Target, a HicA family toxin from a bacterial type II toxin-antitoxin system: MAEGDTDLLELMRRTRRGWGQSDFDRLYRSFGFREITRPRAPHRVYVHPEFTELRATVGWHRALAKGYATTAVRLIDTLLSRQAEQEREEEKGDST

Starting antibody Fv: VH: EVQLVESGGGLVQPGGSLRLSCAASEFTISRYYMSWVRQAPGKGLEWVSVIYRNGVTDYADSVKGRFTISRDSSKNTLYLQMNSLRAEDTAVYYCARVRNSGRFTYWGQGTLVTVSS VL: DIQMTQPPSPLFASVGDRVTITCRASQSITIALAWYQQKPGKAPKLLIYKAKTLQSGVPSRFSGSGSETEFTLTISSLQPDDFATYYCQQTFDNTLTFGQGTKVEIK

Computed backbone of the complex, before any changes:
Amino acid sequence: MAEGDTDLLELMRRTRRGWGQSDFDRLYRSFGFREITRPRAPHRVYVHPEFTELRATVGWHRALAKGYATTAVRLIDTLLSRQAEQEREEEKGDST
Amino acid sequence: EVQLVESGGGLVQPGGSLRLSCAASEFTISRYYMSWVRQAPGKGLEWVSVIYRNGVTDYADSVKGRFTISRDSSKNTLYLQMNSLRAEDTAVYYCARVRNSGRFTYWGQGTLVTVSS
Amino acid sequence: DIQMTQPPSPLFASVGDRVTITCRASQSITIALAWYQQKPGKAPKLLIYKAKTLQSGVPSRFSGSGSETEFTLTISSLQPDDFATYYCQQTFDNTLTFGQGTKVEIK
Repeated sequence: MAEGDTDLLELMRRTRRGWGQSDFDRLYRSFGFREITRPRAPHRVYVHPEFTELRATVGWHRALAKGYATTAVRLIDTLLSRQAEQEREEEKGDST
Repeated sequence: EVQLVESGGGLVQPGGSLRLSCAASEFTISRYYMSWVRQAPGKGLEWVSVIYRNGVTDYADSVKGRFTISRDSSKNTLYLQMNSLRAEDTAVYYCARVRNSGRFTYWGQGTLVTVSS
Repeated sequence: DIQMTQPPSPLFASVGDRVTITCRASQSITIALAWYQQKPGKAPKLLIYKAKTLQSGVPSRFSGSGSETEFTLTISSLQPDDFATYYCQQTFDNTLTFGQGTKVEIK
């Protein structure tokens, strides 16, 4: 539903290191993901409410940022592809 | 032309319940995100709730636990069930069709809900 | 939550004036901003999205600008039909916060 932080997405695509949990939180939330982290878990879990197969885990360790960024870029590219298809269908103006 | 027509507004006492309806024409509501937005008299707009195409719902914090958005695809109608109503819920309630980008492209004319003793 | 601030005061203007309405976000929202027009007793109407993209059917005298935290709606030559209240809305995240509105009134 949201526009998404496409600038941050492109930065992560180009540089997969140096990102913390707050960067991934901003990224995922801006693309409409919900955090479903269980209480006291050491990591955050994000899922898209419409495309529930799109889910990811983000831990506390900055050393693992490359893996988290690679996952985020892949999931959000998939989301954007799904949303582009929906936009084309909306432009057709379907009435049933 | 796309049309959205709200109904079911009226006067209700605090603690009461009311169900709003929004009849859609010229499009299938389950193919779009649908939302409720309200406006207190003389005040600005406040997002209330959304239903996604897959039926997942979300709510503003001010209404969570009290309001339920739903739809009936066979009647092409969106609903807002409002329970435990408070004076601050007094507003014109609009239904709106929402694009993937989160913008509201089509709005109904609104229905007034007044919560007063 | 992202707060959207429009300085709340009537803007007094005459037909033909250039009118500028501002909106500020409490954090960067990139260009994820929409503008709406609302007349008394009527539903809002979408004017602009993505800060500067005109919605289909909106007159070209309306334009938008800005990015990050500061945004502007401009009406290049005010027409009688443009006396209304204007709202900004952030579309950056799913909370979809609106500004408080700016009313344009006849001078």

The site joined the target's N-terminus, its Pro49-Glu50 loop and an acidic helix bearing Glu87 and Glu90. Every structure and effect described here was computed from a model of the complex rather than measured. Numbering runs sequentially along each chain. Antibody residues are labelled heavy or light, and the parent sequence is the best design so far.

The first step changed heavy Arg31 and Asp58 to Tyr. The variant's predicted affinity was far lower than the parent's. These CDR-H1 and CDR-H2 residues had only grazed target Glu90 and Arg34, respectively. The variant could not be placed reliably, and such faint contacts did not explain the loss.

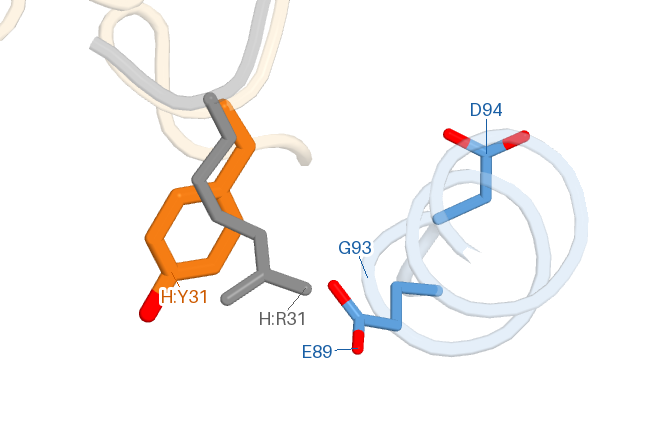
Heavy Arg31 to Tyr near target Glu89, Gly93 and Asp94, with the old side chain gray, the new one orange and target residues blue. Throughout, dashed lines are the polar contacts of just the one model drawn; some don't hold up in repeat predictions, and the text doesn't count them.

Heavy Asn54 to Met came with light Lys50 to Leu and Phe92 to Pro. In predicted binding, the parent held a large advantage. Heavy Asn54 had hydrogen-bonded to the backbone of target Pro49 and Glu50, while light Lys50 and Phe92 lay against target Glu3 and Asp5. No dependable pose emerged, and any of the changes could have been responsible.

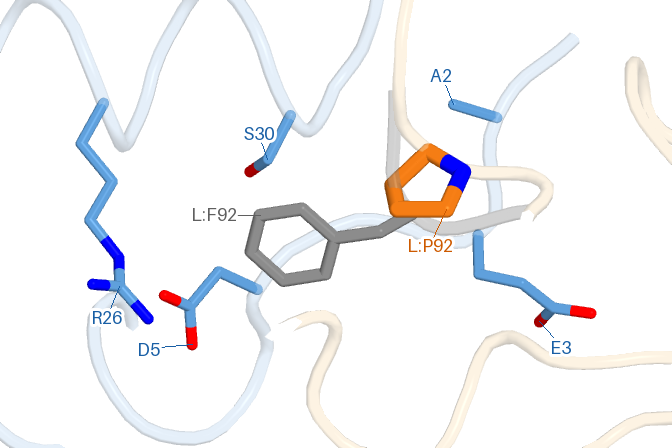
Light Phe92 to Pro, overlaid on the parent's pose, near target Glu3, Asp5 and Arg26.

With heavy Tyr33 to Val, Asn100 to Tyr and Arg103 to Ile, predicted affinity stayed about the same, and the parent was retained. Heavy Val33 lacked the tyrosine's contact with target Met1 and hydrogen bond to Glu50, while heavy Tyr100 bonded to target Glu87. The antibody also sat differently, so gains may have offset losses.

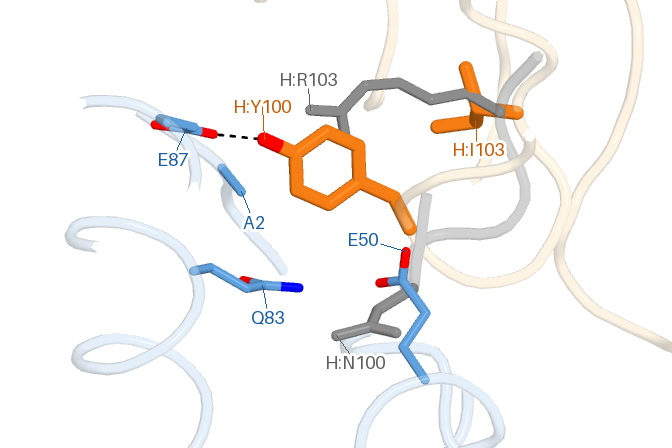
Heavy Asn100 to Tyr and Arg103 to Ile near target Glu50, Gln83 and Glu87, with the parent overlaid on the new pose.

Heavy Asn100 to His gave higher predicted affinity and was carried forward. This CDR-H3 asparagine had hydrogen-bonded to target Gln86 and the Gln83 backbone. Histidine rested against target Gln83 and Glu87, hydrogen-bonded to Glu87 and paired backbones with Ala2. It may have helped by linking the helix to the N-terminus.

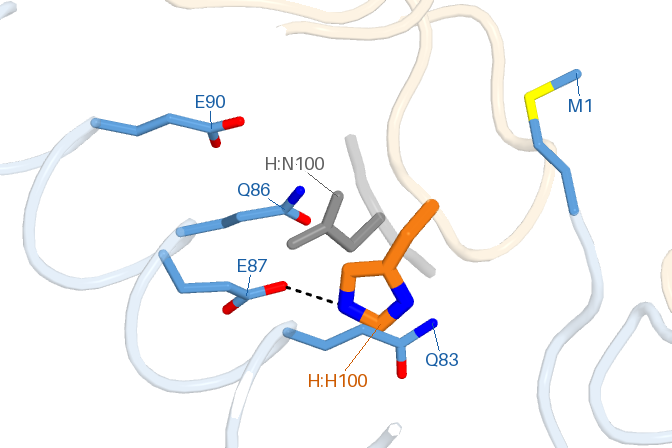
Heavy Asn100 to His beside target Gln83, Gln86 and Glu87.

Heavy Arg31 to Lys with Gly102 to Asp left the predicted advantage overwhelmingly with the parent. Heavy Arg31 had skimmed the helix, and heavy Gly102 target Met1 and Ala2. The variant's placement was uncertain, but a charged side chain may have been hard to accommodate in glycine's place.

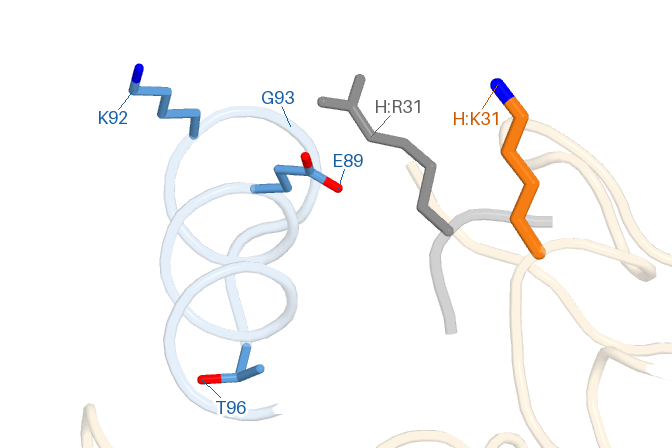
Heavy Arg31 to Lys near target Glu89, Lys92 and Gly93.

For light Lys50 to Arg with Asp93 to Gln, predicted affinity went up, and both changes entered the parent sequence. In CDR-L2, light Arg50 kept the contact with target Glu3 and added a salt bridge to it. In CDR-L3, light Gln93 lay against target Arg29, as aspartate had. The salt bridge was a plausible contributor, although neither change was tested alone.

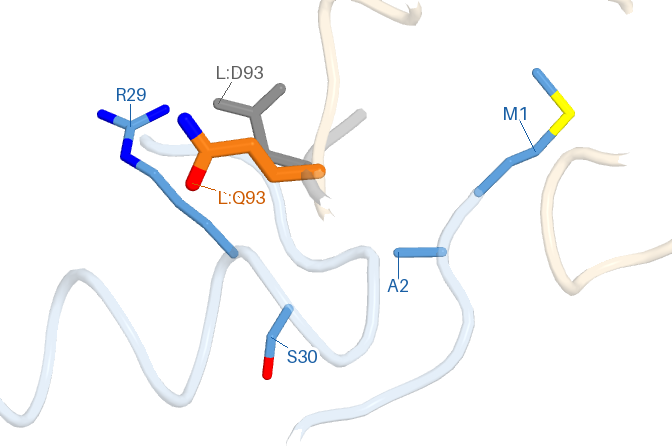
Light Asp93 to Gln beside target Arg29 and Ser30.

The variant combining heavy Asn54 to Tyr, Gly102 to Ala and Tyr106 to Trp had far lower predicted affinity. Heavy Asn54 had bonded to the target loop's backbone, whereas the other residues merely brushed target Met1, Ala2 and Asp94. Every replacement added bulk, suggesting crowding, but there was no trustworthy pose to confirm it.

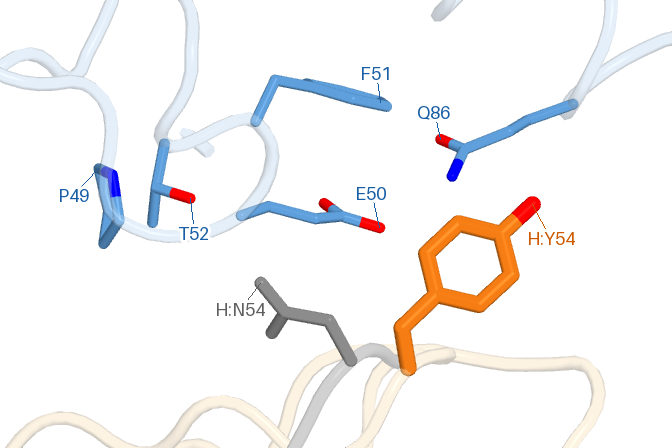
Heavy Asn54 to Tyr beside target Pro49 and Glu50.

Heavy Tyr106 to Phe accompanied light Ser28 to Leu and Thr91 to Asp. Modelled binding strongly favored the parent. Heavy Phe106 made no lasting contact, and light Leu28 lost serine's side-chain hydrogen bond to target Arg26. Light Asp91 kept the backbone bond to target Glu3 but set a negative charge beside it, probably causing repulsion.

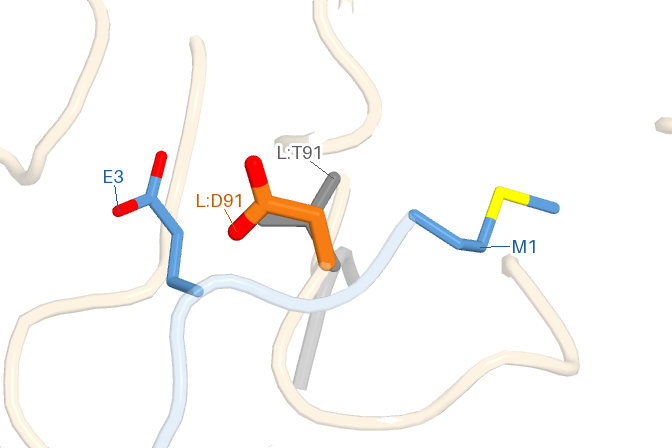
Light Thr91 to Asp beside target Met1 and Glu3.

For heavy His100 to Ala, predicted affinity went down. Alanine preserved the backbone bond to target Ala2 and contact with Gln83, but gave up hydrogen bonds to Gln83 and Glu87 and packing against Gln86 and Glu87. This suggested that the ring's hold on the helix mattered beyond the backbone pairing.

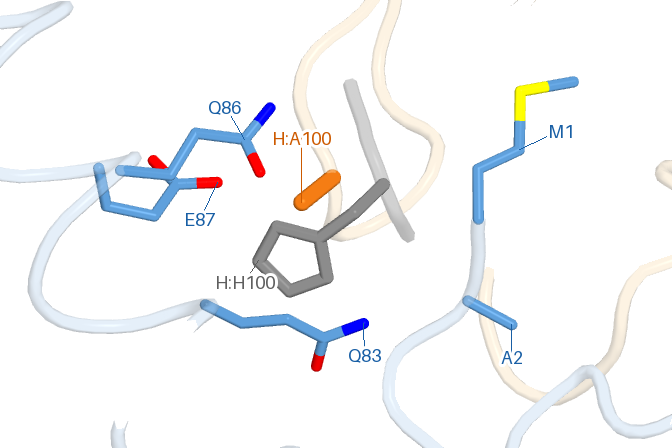
Heavy His100 to Ala near target Ala2, Gln83, Gln86 and Glu87.

Heavy Tyr33 to Val with Arg99 to Thr gave much lower computed affinity. The tyrosine had contacted target Met1, Glu50 and Gln86, hydrogen-bonding to Glu50, and the arginine had formed salt bridges with target Glu87 and Glu90. Both shorter replacements scarcely reached the target.

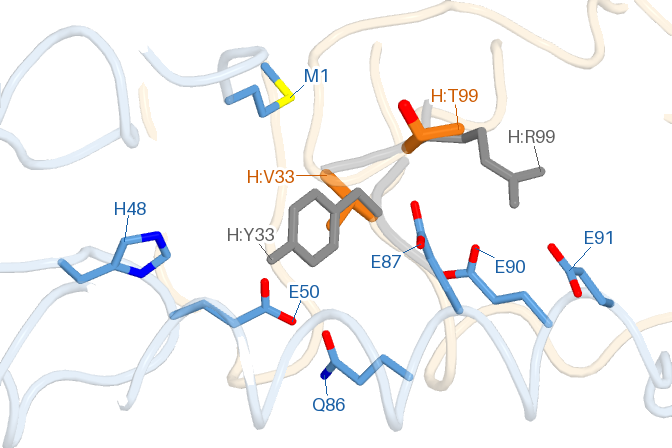
Heavy Tyr33 to Val and Arg99 to Thr near target Met1, Glu50, Glu87 and Glu90.

Heavy Ile29 to Phe and Tyr32 to Trp came with light Thr30 to Arg. The predicted advantage went to the variant, which became the parent sequence. Heavy residue 29 made no stable contact in either form. Heavy Trp32 extended the packing from target Glu90 to Gly93 and Asp94. In CDR-L1, where threonine had made only glancing contact, light Arg30 formed salt bridges with target Asp5 and Asp7 and bonded to the Gly4 backbone. Broader packing and complementary charge may both have helped.

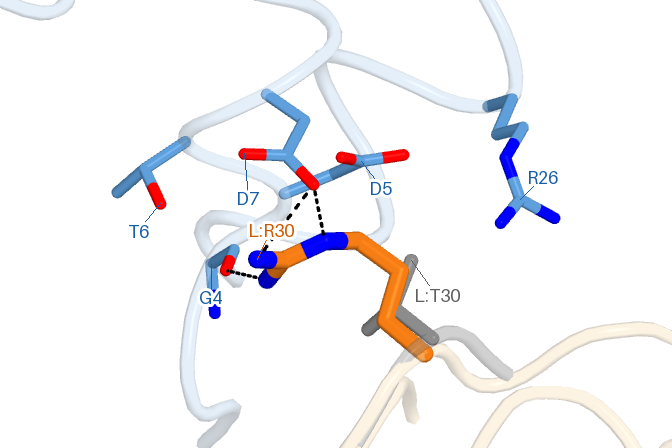
Light Thr30 to Arg beside target Gly4, Asp5 and Asp7.

With heavy His100 to Asp and light Phe92 to Tyr, predicted affinity fell sharply. The histidine had nestled against target Glu87 and Glu90, and the phenylalanine against target Asp5, Arg26 and Ser30. Repulsion between aspartate and the acidic helix was plausible, though no reliable pose was obtained.

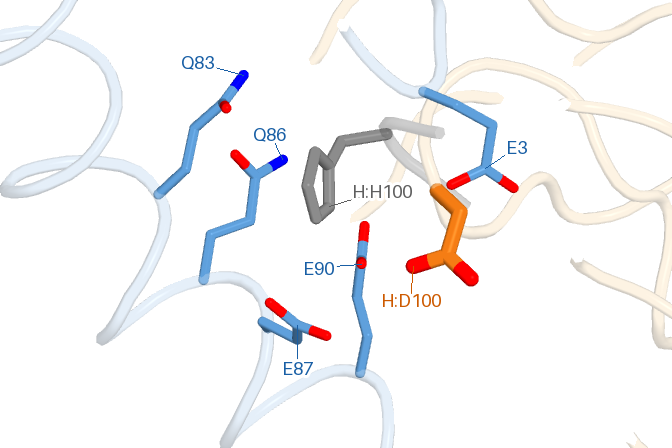
Heavy His100 to Asp, overlaid on the parent's pose, near target Glu87 and Glu90.

Heavy Tyr52 to Ser gave far lower predicted affinity. This CDR-H2 ring had lain against target Met1 and Pro49, a nonpolar surface that serine was probably too small and polar to cover. The variant's binding position remained unresolved.

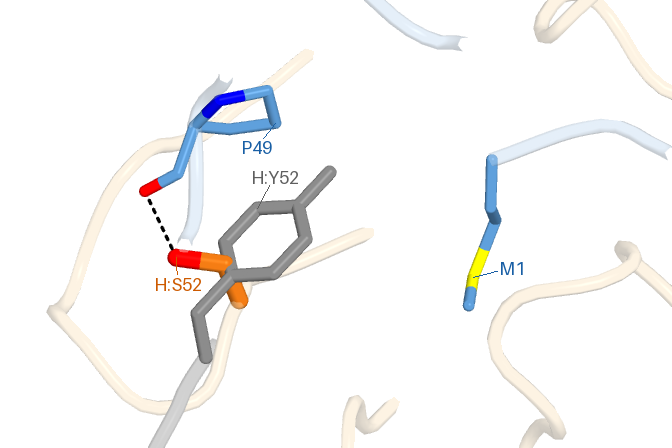
Heavy Tyr52 to Ser beside target Met1 and Pro49.

Heavy Arg99 to Ser left the parent far ahead in predicted binding. Salt bridges from CDR-H3 to target Glu90 and Asp94 gave way to faint contact with target Met1 and Glu90. Made alone, this change pointed to a need for reach and positive charge here.

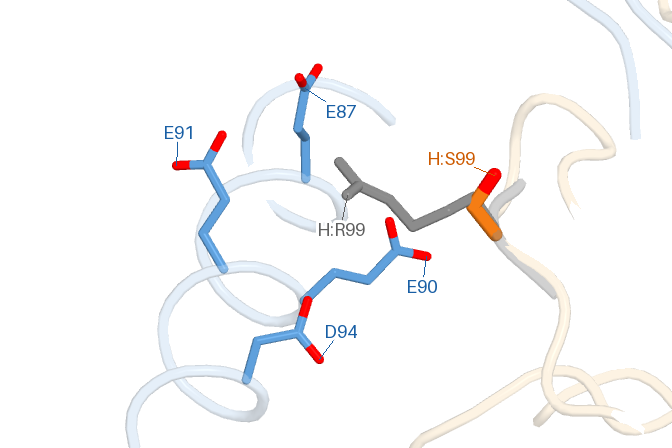
Heavy Arg99 to Ser near target Glu90 and Asp94.

For heavy His100 to Thr with light Phe92 to Tyr, predicted affinity went down. Threonine kept the hydrogen bonds to target Ala2 and Glu90 but lost packing against Gln83 and Glu87. Tyrosine added hydrogen bonds to target Asp5 and Arg26. The decline was milder than with heavy Asp100 and the same tyrosine, suggesting that the helix tolerated a neutral residue better than an acid.

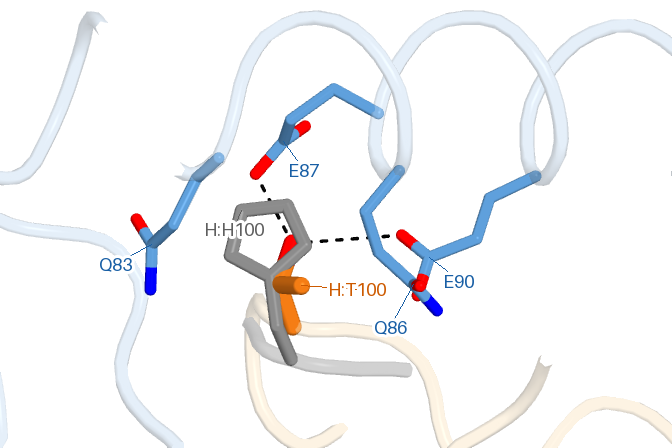
Heavy His100 to Thr beside target Gln83, Gln86, Glu87 and Glu90.

Heavy Tyr106 to Ser with light Arg50 to Lys gave lower predicted affinity than the parent. Serine lost the tyrosine's packing on target Asp94 and hydrogen bond to its backbone. Lysine still touched target Glu3 but lacked arginine's salt bridges to Glu3 and Glu87, despite its equal charge. Either loss could have mattered.

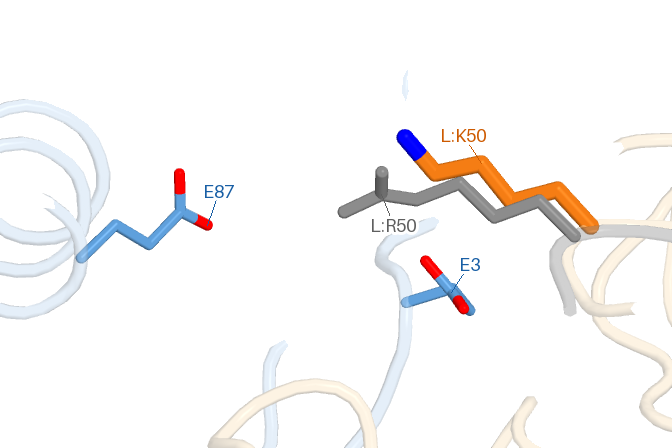
Light Arg50 to Lys near target Glu3 and Glu87.

The best design carried heavy Phe29, Trp32 and His100 with light Arg30, Arg50 and Gln93, and was predicted to bind far better than the starting antibody, with a confidently modelled interface.

Final sequence: VH: EVQLVESGGGLVQPGGSLRLSCAASEFTFSRWYMSWVRQAPGKGLEWVSVIYRNGVTDYADSVKGRFTISRDSSKNTLYLQMNSLRAEDTAVYYCARVRHSGRFTYWGQGTLVTVSS VL: DIQMTQPPSPLFASVGDRVTITCRASQSIRIALAWYQQKPGKAPKLLIYRAKTLQSGVPSRFSGSGSETEFTLTISSLQPDDFATYYCQQTFQNTLTFGQGTKVEIK

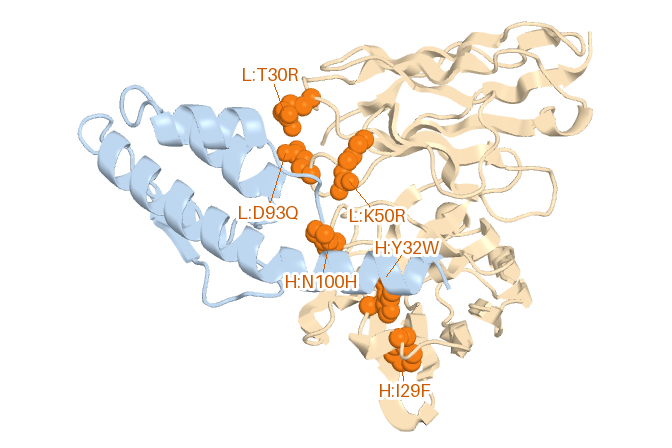
The final complex, with the target pale blue, the antibody pale orange and side chains that differ from the start as orange spheres.

Overall, the predictions favored arginines facing the target's acids and aromatic rings covering its nonpolar surfaces. Single changes supported heavy Arg99 against target Glu90 and Asp94, heavy Tyr52 against target Met1 and Pro49, and the polar ring of heavy His100 along the helix. Combined changes gave less direct support to light Arg30 and Arg50 beside the acidic N-terminal segment, heavy Trp32 and Tyr106 near target Asp94, and hydrogen bonding from heavy Tyr33 and Asn54 at target Glu50. The predictions disfavored shrinking heavy residues 52, 99 and 100 and, less certainly, placing acids at heavy 100 or light 91 or replacing heavy Gly102.